# Tuning a nanobody against ribosomal protein L29

One glutamate stands out on the helical face of our target, 50S ribosomal protein L29 from Coriobacteriia: the starting nanobody reaches it with both a salt bridge and hydrogen bonds. Every structure and binding outcome described here is computed, and none has been measured.

Target sequence: MSADSAEAATRLAAYDAFARDVRSELAQTGERMERLRSQGKVKSATYRQLFAIRSILRDIDRRLAERGL

Starting nanobody: QVQLQESGGGLVQAGGSLRLSCAASGRPISSRAMGWFRQAPGKEREFVAAISRNGGSTKYVDSVKGRFTISRDNSKNTVYLEMNSLKPEDTAVYYCGAGASIGNIVWSPELVHYWGQGTQVTVSS

Modelled complex:
């Protein structure tokens, strides 16, 4: 593998890792929000933070999907 | 994935000091808020300290303020917890945690997406 090909592969792996993180974290965030909701904790500071995080991750995921990623 | 490994735990007498390290691998943690948590036997995992991704903001649980200092060195992909004036009630397994890729400060276990394996800290009287 040439040096240019190795650099390209490294960059691609980083982009793929970012997309994977977004999707994994989105799923985990949703699960935790459901757990807190079942405990009656939707007014907690933690729930509000998770809600904001989910909104951002959803937007990023949508933008990735629009580009076939 | 982000893989986290704590080190630096051990047995220390009350009043003593320890420095914990949390080394990350797999990918950089420079974009993530990081935190330290601890769990004593029979108790829930509790927040200890948090640090923002650039190190500009920190937060501590009241019981450790003035005694513990969280820091990070993004060039070494590592987070530290300097623990001074240790007390027997600080005895616990200490866990390093990393937040979401776009998160702020992680003051609750529910905000942590990646956990380390933990390191035991035991403070004898």
């Amino acid at each position: 593998m040439s040096a240019d090909s190795a650099e390209a592969a490294t960059r691609l792996a980083a982009y793929d890792a970012f997309a994977r993180d977004v999707r994994s974290e989105l799923a985990q965030t949703g699960e935790r929000m459901e757990r807190l909701r079942s405990q009656g904790k939707v007014k907690s500071a933690t729930y509000r933070q998770l809600f904001a995080i989910r909104s951002i991750l959803r937007d990023i995921d949508r933008r990735l999907a629009e580009r076939g990623l | 994935q982000v893989q986290l490994q704590e080190s630096g735990g051990g047995l220390v007498q009350a009043g003593g000091s320890l420095r914990l390290s949390c080394a990350a691998s797999g990918r950089p943690i420079s974009s993530r808020a990081m935190g330290w948590f601890r769990q004593a036997p029979g108790k829930e995992r509790e927040f200890v300290a948090a640090i923002s991704r650039n190190g500009g903001s920190t937060k501590y649980v009241d019981s450790v303020k003035g005694r513990f200092t969280i820091s990070r060195d993004n060039s070494k992909n590592t987070v530290y917890l300097e623990m001074n004036s240790l007390k027997p009630e600080d005895t616990a397994v200490y866990y390093c945690g990393a937040g979401a890729s776009i998160g702020n400060i992680v003051w609750s276990p529910e905000l942590v997406h990646y956990w380390g394996q933990g390191t035991q800290v035991t403070v004898s009287s």

Numbering runs sequentially along each chain, with no antibody scheme. That glutamate is the target's Glu25. From CDR1, the nanobody's Arg27 pairs with the target's Asp21, and its Arg32 with both Asp21 and Glu25. The target has an Arg32 too. The other contacts come from CDR3, which includes every position from 100 to 114. Mutations are always in the nanobody, and each candidate is compared with its parent, the best design so far.

1. What does Trp107Tyr do? Predicted binding is about the same, so the parent stays. Tryptophan rests against the target's Gln49. Tyrosine keeps that contact and adds hydrogen bonds to Gln49 and the backbone of target Ala45. The nanobody's Glu110 loses its salt bridge with target Arg35, however, so gains and losses may cancel.

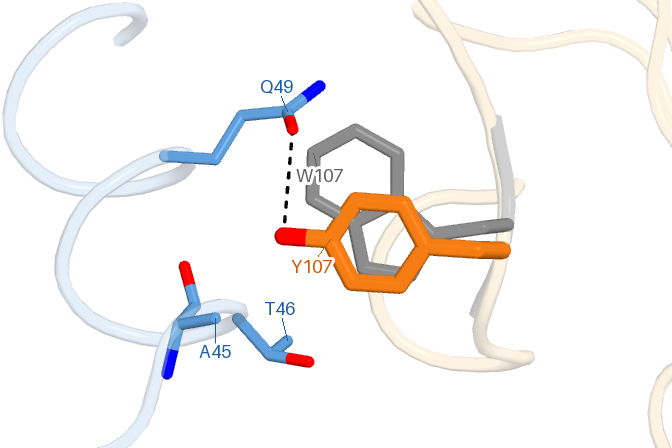
Trp107Tyr beside the target's Ala45, Thr46 and Gln49, with the old side chain gray, the new one orange and target residues blue. Dashes in these pictures mark polar contacts in a single prediction; a bond that most other predictions lack is treated as absent in the text.

2. How does Pro109Glu fare? Predicted affinity is essentially unchanged, and the mutation is set aside. Proline only grazes the target's Arg32, and glutamate does the same, forming no salt bridge despite its opposite charge.

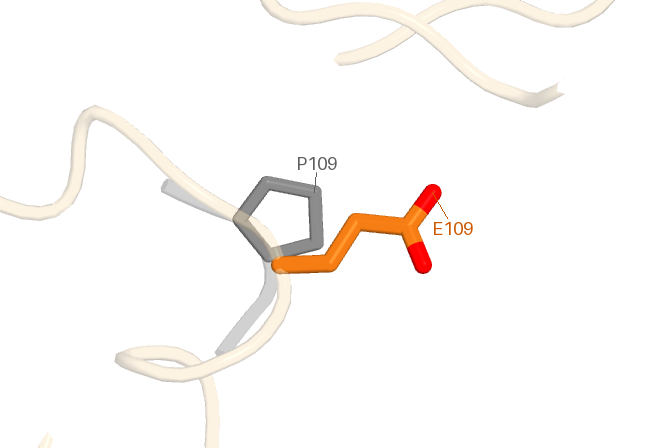
Pro109Glu, with no target residue close enough to be drawn.

3. What happens with Asn104His/Leu111His/Tyr114Phe? This candidate is predicted to bind more weakly and is dropped. It has no reliable modelled pose. In the parent, Asn104 brushes the target's Gln49, Leu111 nestles against target Thr46, Gln49 and Leu50, and Tyr114 hydrogen-bonds to Glu25. A polar ring in leucine's place or the loss of tyrosine's hydroxyl could hurt, but the mutations cannot be separated.

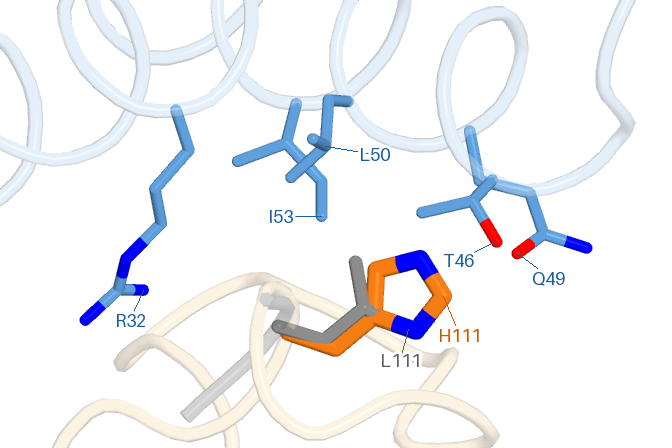
Leu111His among the target's Arg32, Thr46, Gln49, Leu50 and Ile53.

4. Where does Ile102Glu/Asn104Thr/Ser108Thr lead? Predicted binding is stronger, and this becomes the parent. Glu102 gives up isoleucine's grip on the target's Ile53, Ile56 and Leu57, Thr104 makes no steady contact, and Thr108 only skims target Thr46. Those local changes do not explain the gain. Elsewhere, the nanobody's Ala100 settles against Glu25 and its His113 hydrogen-bonds to target Thr29, so the loop may sit differently. No single mutation can take the credit.

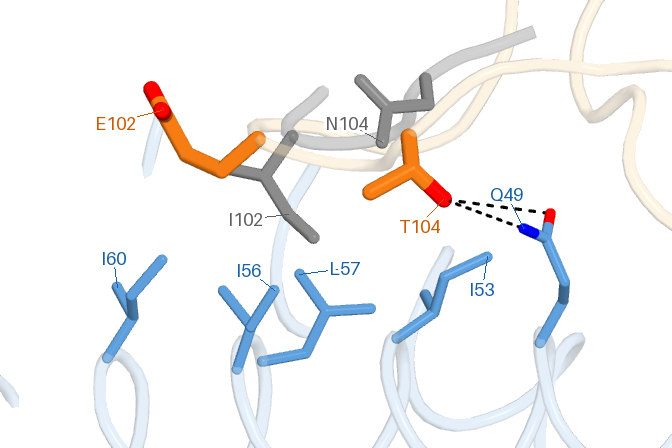
Ile102Glu and Asn104Thr near the target's Gln49, Ile53, Ile56, Leu57 and Ile60.

5. What is the effect of Gly103Ala? It is predicted to diminish binding, so glycine stays. Glycine has no steady target contact, while alanine lightly touches the target's Ile53. The contacts show no obvious penalty. Perhaps the loop needs a backbone shape that glycine adopts most easily.

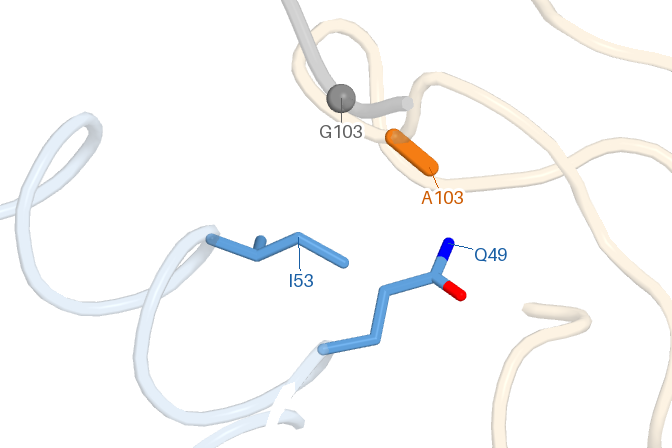
Gly103Ala next to the target's Gln49 and Ile53.

6. How does the complex respond to Glu102Val? Predicted affinity increases, and valine is carried forward. Glutamate sat loosely by the target's Ile56 and Ile60, whereas valine fits against Ile53, Ile56 and Leu57, as the original isoleucine did. This hydrophobic patch probably suits a branched hydrocarbon better than a charge that would rather stay in water.

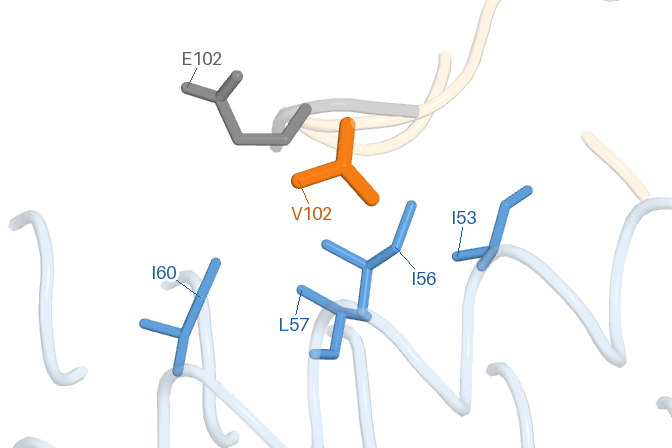
Glu102Val at the target's Ile53, Ile56, Leu57 and Ile60.

7. What comes of Glu110Tyr? The candidate is predicted to bind about as tightly as the parent, which is retained. Both residues make a backbone hydrogen bond with the target's Arg32. Tyrosine also lies across target Arg32, Arg35, Leu36 and Thr46, but the wider contact brings no clear benefit.

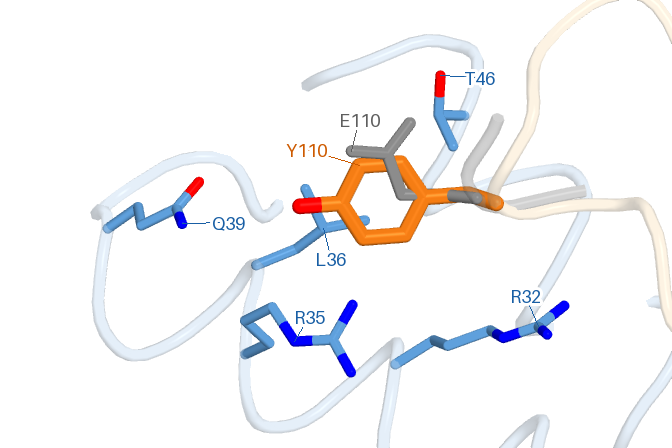
Glu110Tyr with the target's Arg32, Arg35, Leu36 and Thr46.

8. What about Pro28Thr, in CDR1? Predicted binding holds level, and proline remains. Neither residue has a steady contact with the target, which probably explains the indifference.

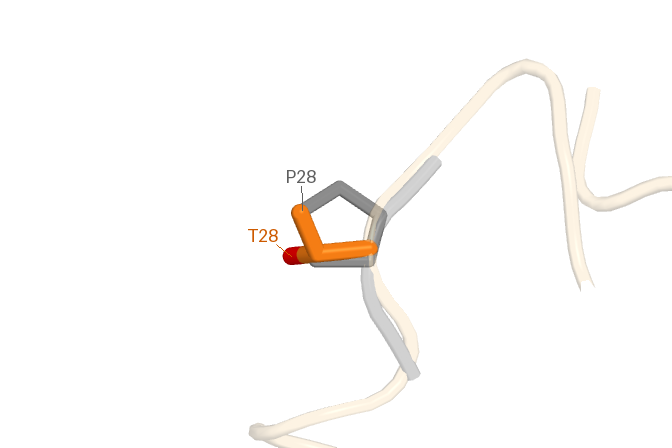
Pro28Thr, with no target residue within drawing distance.

9. What does Arg32Tyr/Val102Trp/Leu111Ile bring? It is predicted to destabilize the complex severely and is discarded. No dependable pose emerges. Tyrosine cannot replace the nanobody arginine's salt bridges to the target's Asp21 and Glu25. Tryptophan may be too bulky for valine's patch, and isoleucine branches differently from the leucine that lay against target Leu50. Any of these could contribute.

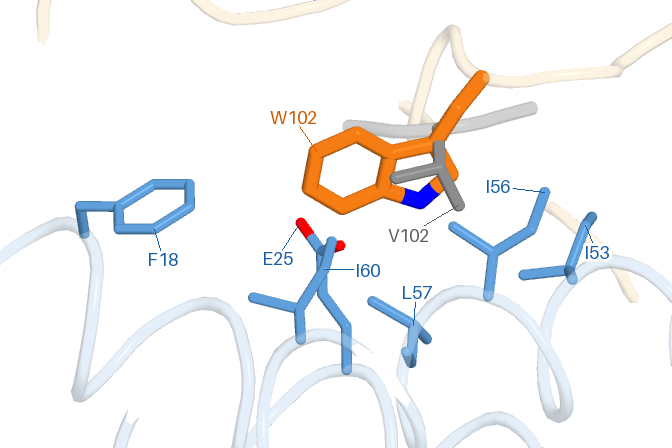
Val102Trp near the target's Phe18, Glu25, Ile53, Ile56, Leu57 and Ile60.

10. How does Ala100Phe turn out? It is predicted to boost binding, giving a new parent. Alanine just reaches the target's Glu25 and Ile53, while phenylalanine spans target Glu25, Gln28, Thr29, Arg32 and Ile53. Even polar side chains have carbon stems that a ring can lean on. Filling this space apparently outweighs the loss of several polar links, including nanobody Arg32 to Asp21 and nanobody Tyr114 to Glu25.

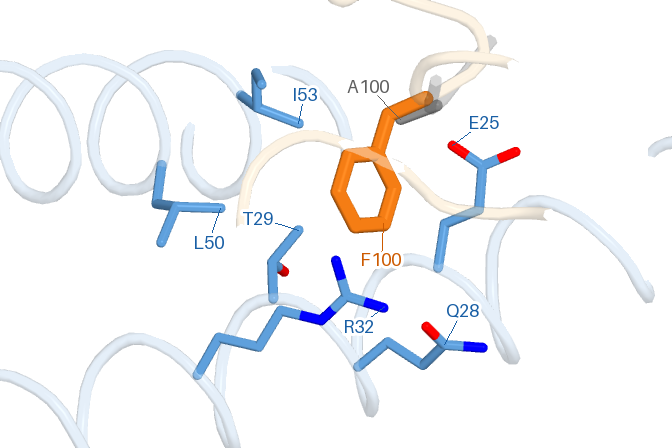
Ala100Phe among the target's Glu25, Gln28, Thr29, Arg32, Leu50 and Ile53.

11. What follows from Gly103Leu? Predicted affinity decreases sharply, and the parent stands. Leucine presses on the target's Ile53, which glycine hardly touched. But the nanobody's Val102 loses target Leu57, and its Ile105 loses target Gln49. Taken with the alanine result, this suggests that a side chain here disturbs the loop, and a larger one disturbs it more.

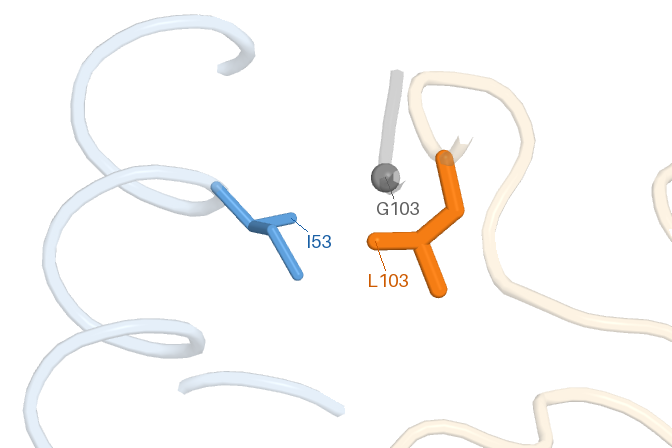
Gly103Leu beside the target's Ile53.

12. What does Phe100Pro/Val102Ile/Ile105Gly do? Predicted binding is much weaker, so none of it is kept. There is no trustworthy pose to inspect. Proline removes the broad aromatic contact and constrains the backbone, while glycine removes the side chain that met the target's Gln49. Isoleucine fitted position 102 in the starting design, making it a less likely culprit, though nothing is isolated here.

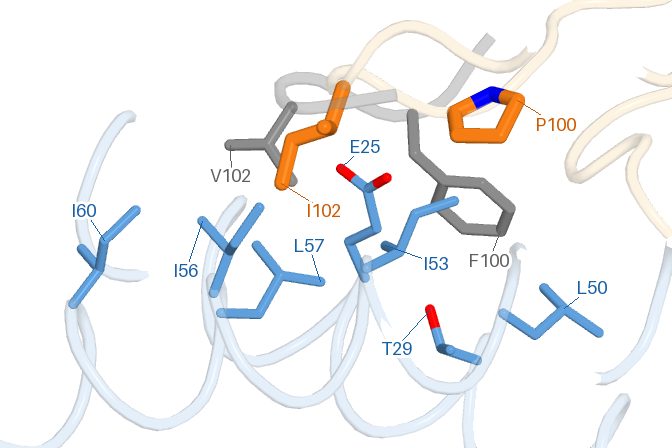
Val102Ile and Phe100Pro near the target's Glu25, Thr29, Leu50, Ile53, Ile56 and Leu57.

13. How does His113Leu compare? This candidate is predicted to bind more tightly and takes over as parent. Leucine keeps histidine's contact with the target's Glu25 and Gln28 while giving up the hydrogen bond to Gln28. Nearby, the nanobody's Phe100 gains target Leu50 and its Glu110 gains target Leu36. Fit against the helix seems to matter more than that hydrogen bond.

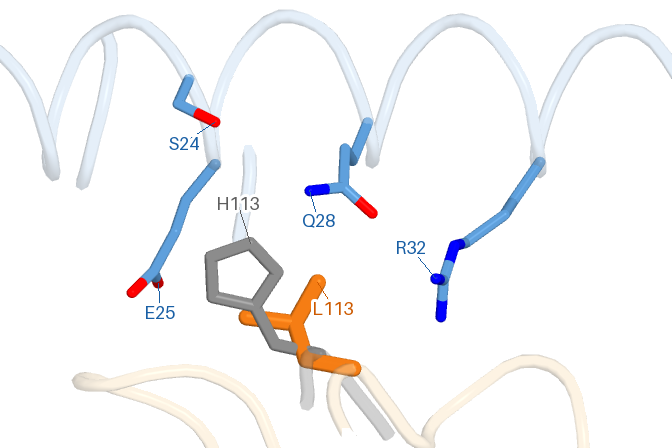
His113Leu by the target's Ser24, Glu25, Gln28 and Arg32.

14. What results from Phe100Ala/Thr108Val/Leu113Tyr? Predicted affinity stays roughly where it was, and so does the parent. Alanine surrenders most of the ring's contacts, and valine trades a hydrogen bond to the target's Thr46 for nonpolar contact. Tyr113 covers target Glu25, Gln28 and Arg32 and hydrogen-bonds to Thr29, while the nanobody's Arg32 and Tyr114 regain their links to Asp21 and Glu25, respectively. Together these gains may make up for the missing phenylalanine.

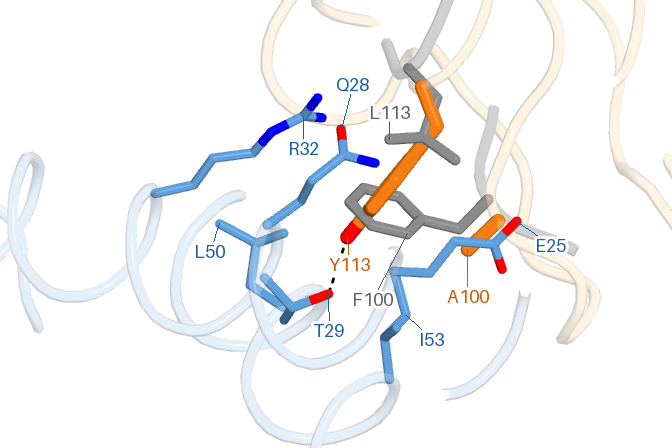
Leu113Tyr and Phe100Ala with the target's Glu25, Gln28, Thr29, Arg32, Leu50 and Ile53.

15. How does Ile105His/Leu111Ala/Leu113His fare? It is predicted to diminish binding greatly and is not carried forward. His105 gains a backbone hydrogen bond with the target's Gln49, and His113 still meets Glu25 and Gln28. Ala111, however, is too short to keep leucine's hold on target Thr46, Gln49 and Leu50, and the nanobody's Phe100 loses Leu50 too. That gap is a plausible cause, although the candidate also undoes the favorable His113Leu.

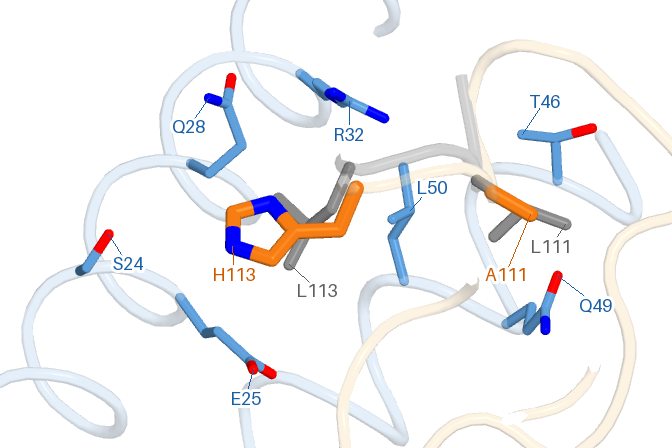
Leu113His and Leu111Ala near the target's Glu25, Gln28, Arg32, Thr46, Gln49 and Leu50.

16. What does Trp107Tyr do in the current parent? Predicted binding is again about the same, and tryptophan stays. Here tryptophan touches the target's Ala45 and Gln49 and hydrogen-bonds to Gln49, while tyrosine simply leans on Gln49. Either ring appears adequate.

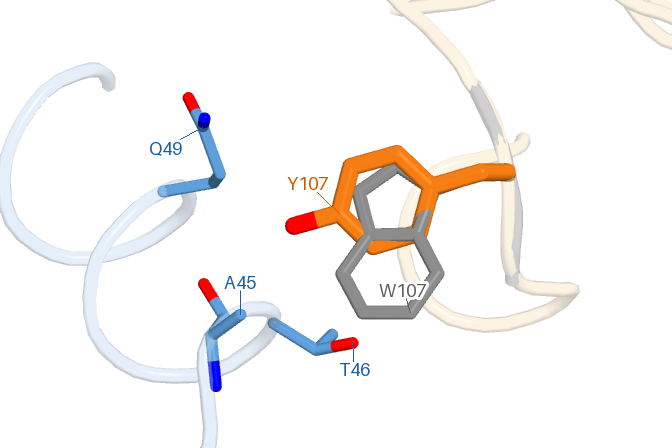
Trp107Tyr alongside the target's Ala45, Thr46 and Gln49.

The best design is candidate 13, which differs from the start by Ala100Phe/Ile102Val/Asn104Thr/Ser108Thr/His113Leu. Its predicted binding is far stronger than the starting nanobody's, and its modelled interface carries moderate confidence.

Final nanobody: QVQLQESGGGLVQAGGSLRLSCAASGRPISSRAMGWFRQAPGKEREFVAAISRNGGSTKYVDSVKGRFTISRDNSKNTVYLEMNSLKPEDTAVYYCGAGFSVGTIVWTPELVLYWGQGTQVTVSS

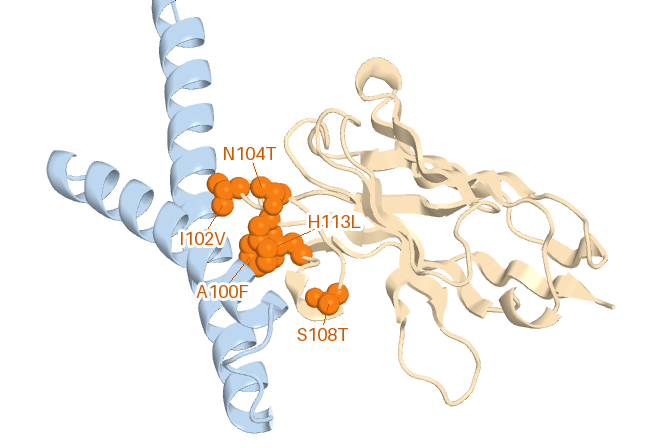
The whole final complex, with the target pale blue, the nanobody pale orange and side chains that differ from the start shown as orange spheres.

So what does this target want? The predictions favor a close, largely hydrophobic CDR3 fit. That means a compact branched side chain at 102 for the target's Ile53, Ile56 and Leu57, phenylalanine at 100 to reach from Glu25 to Leu50 and Ile53, and leucine at 113 against Glu25 and Gln28. Tyrosine at 113 may partly substitute for the ring at 100. Position 107 accepts either tryptophan or tyrosine against the target's Gln49.

Polar contacts frame this core. The nanobody's Arg27 pairs with target Asp21, its Arg32 and Ser101 hold Glu25, its Thr108 hydrogen-bonds to target Thr46, and positions 110 and 112 make backbone hydrogen bonds with the target's Arg32.

The predictions argue against a negative charge at 102 and against replacing Gly103. Leu111 also looks worth keeping, since every candidate that changed it had weaker predicted binding, though always alongside other mutations. The substitutions tried at 28, 109 and 110 made little difference, even when they added contacts.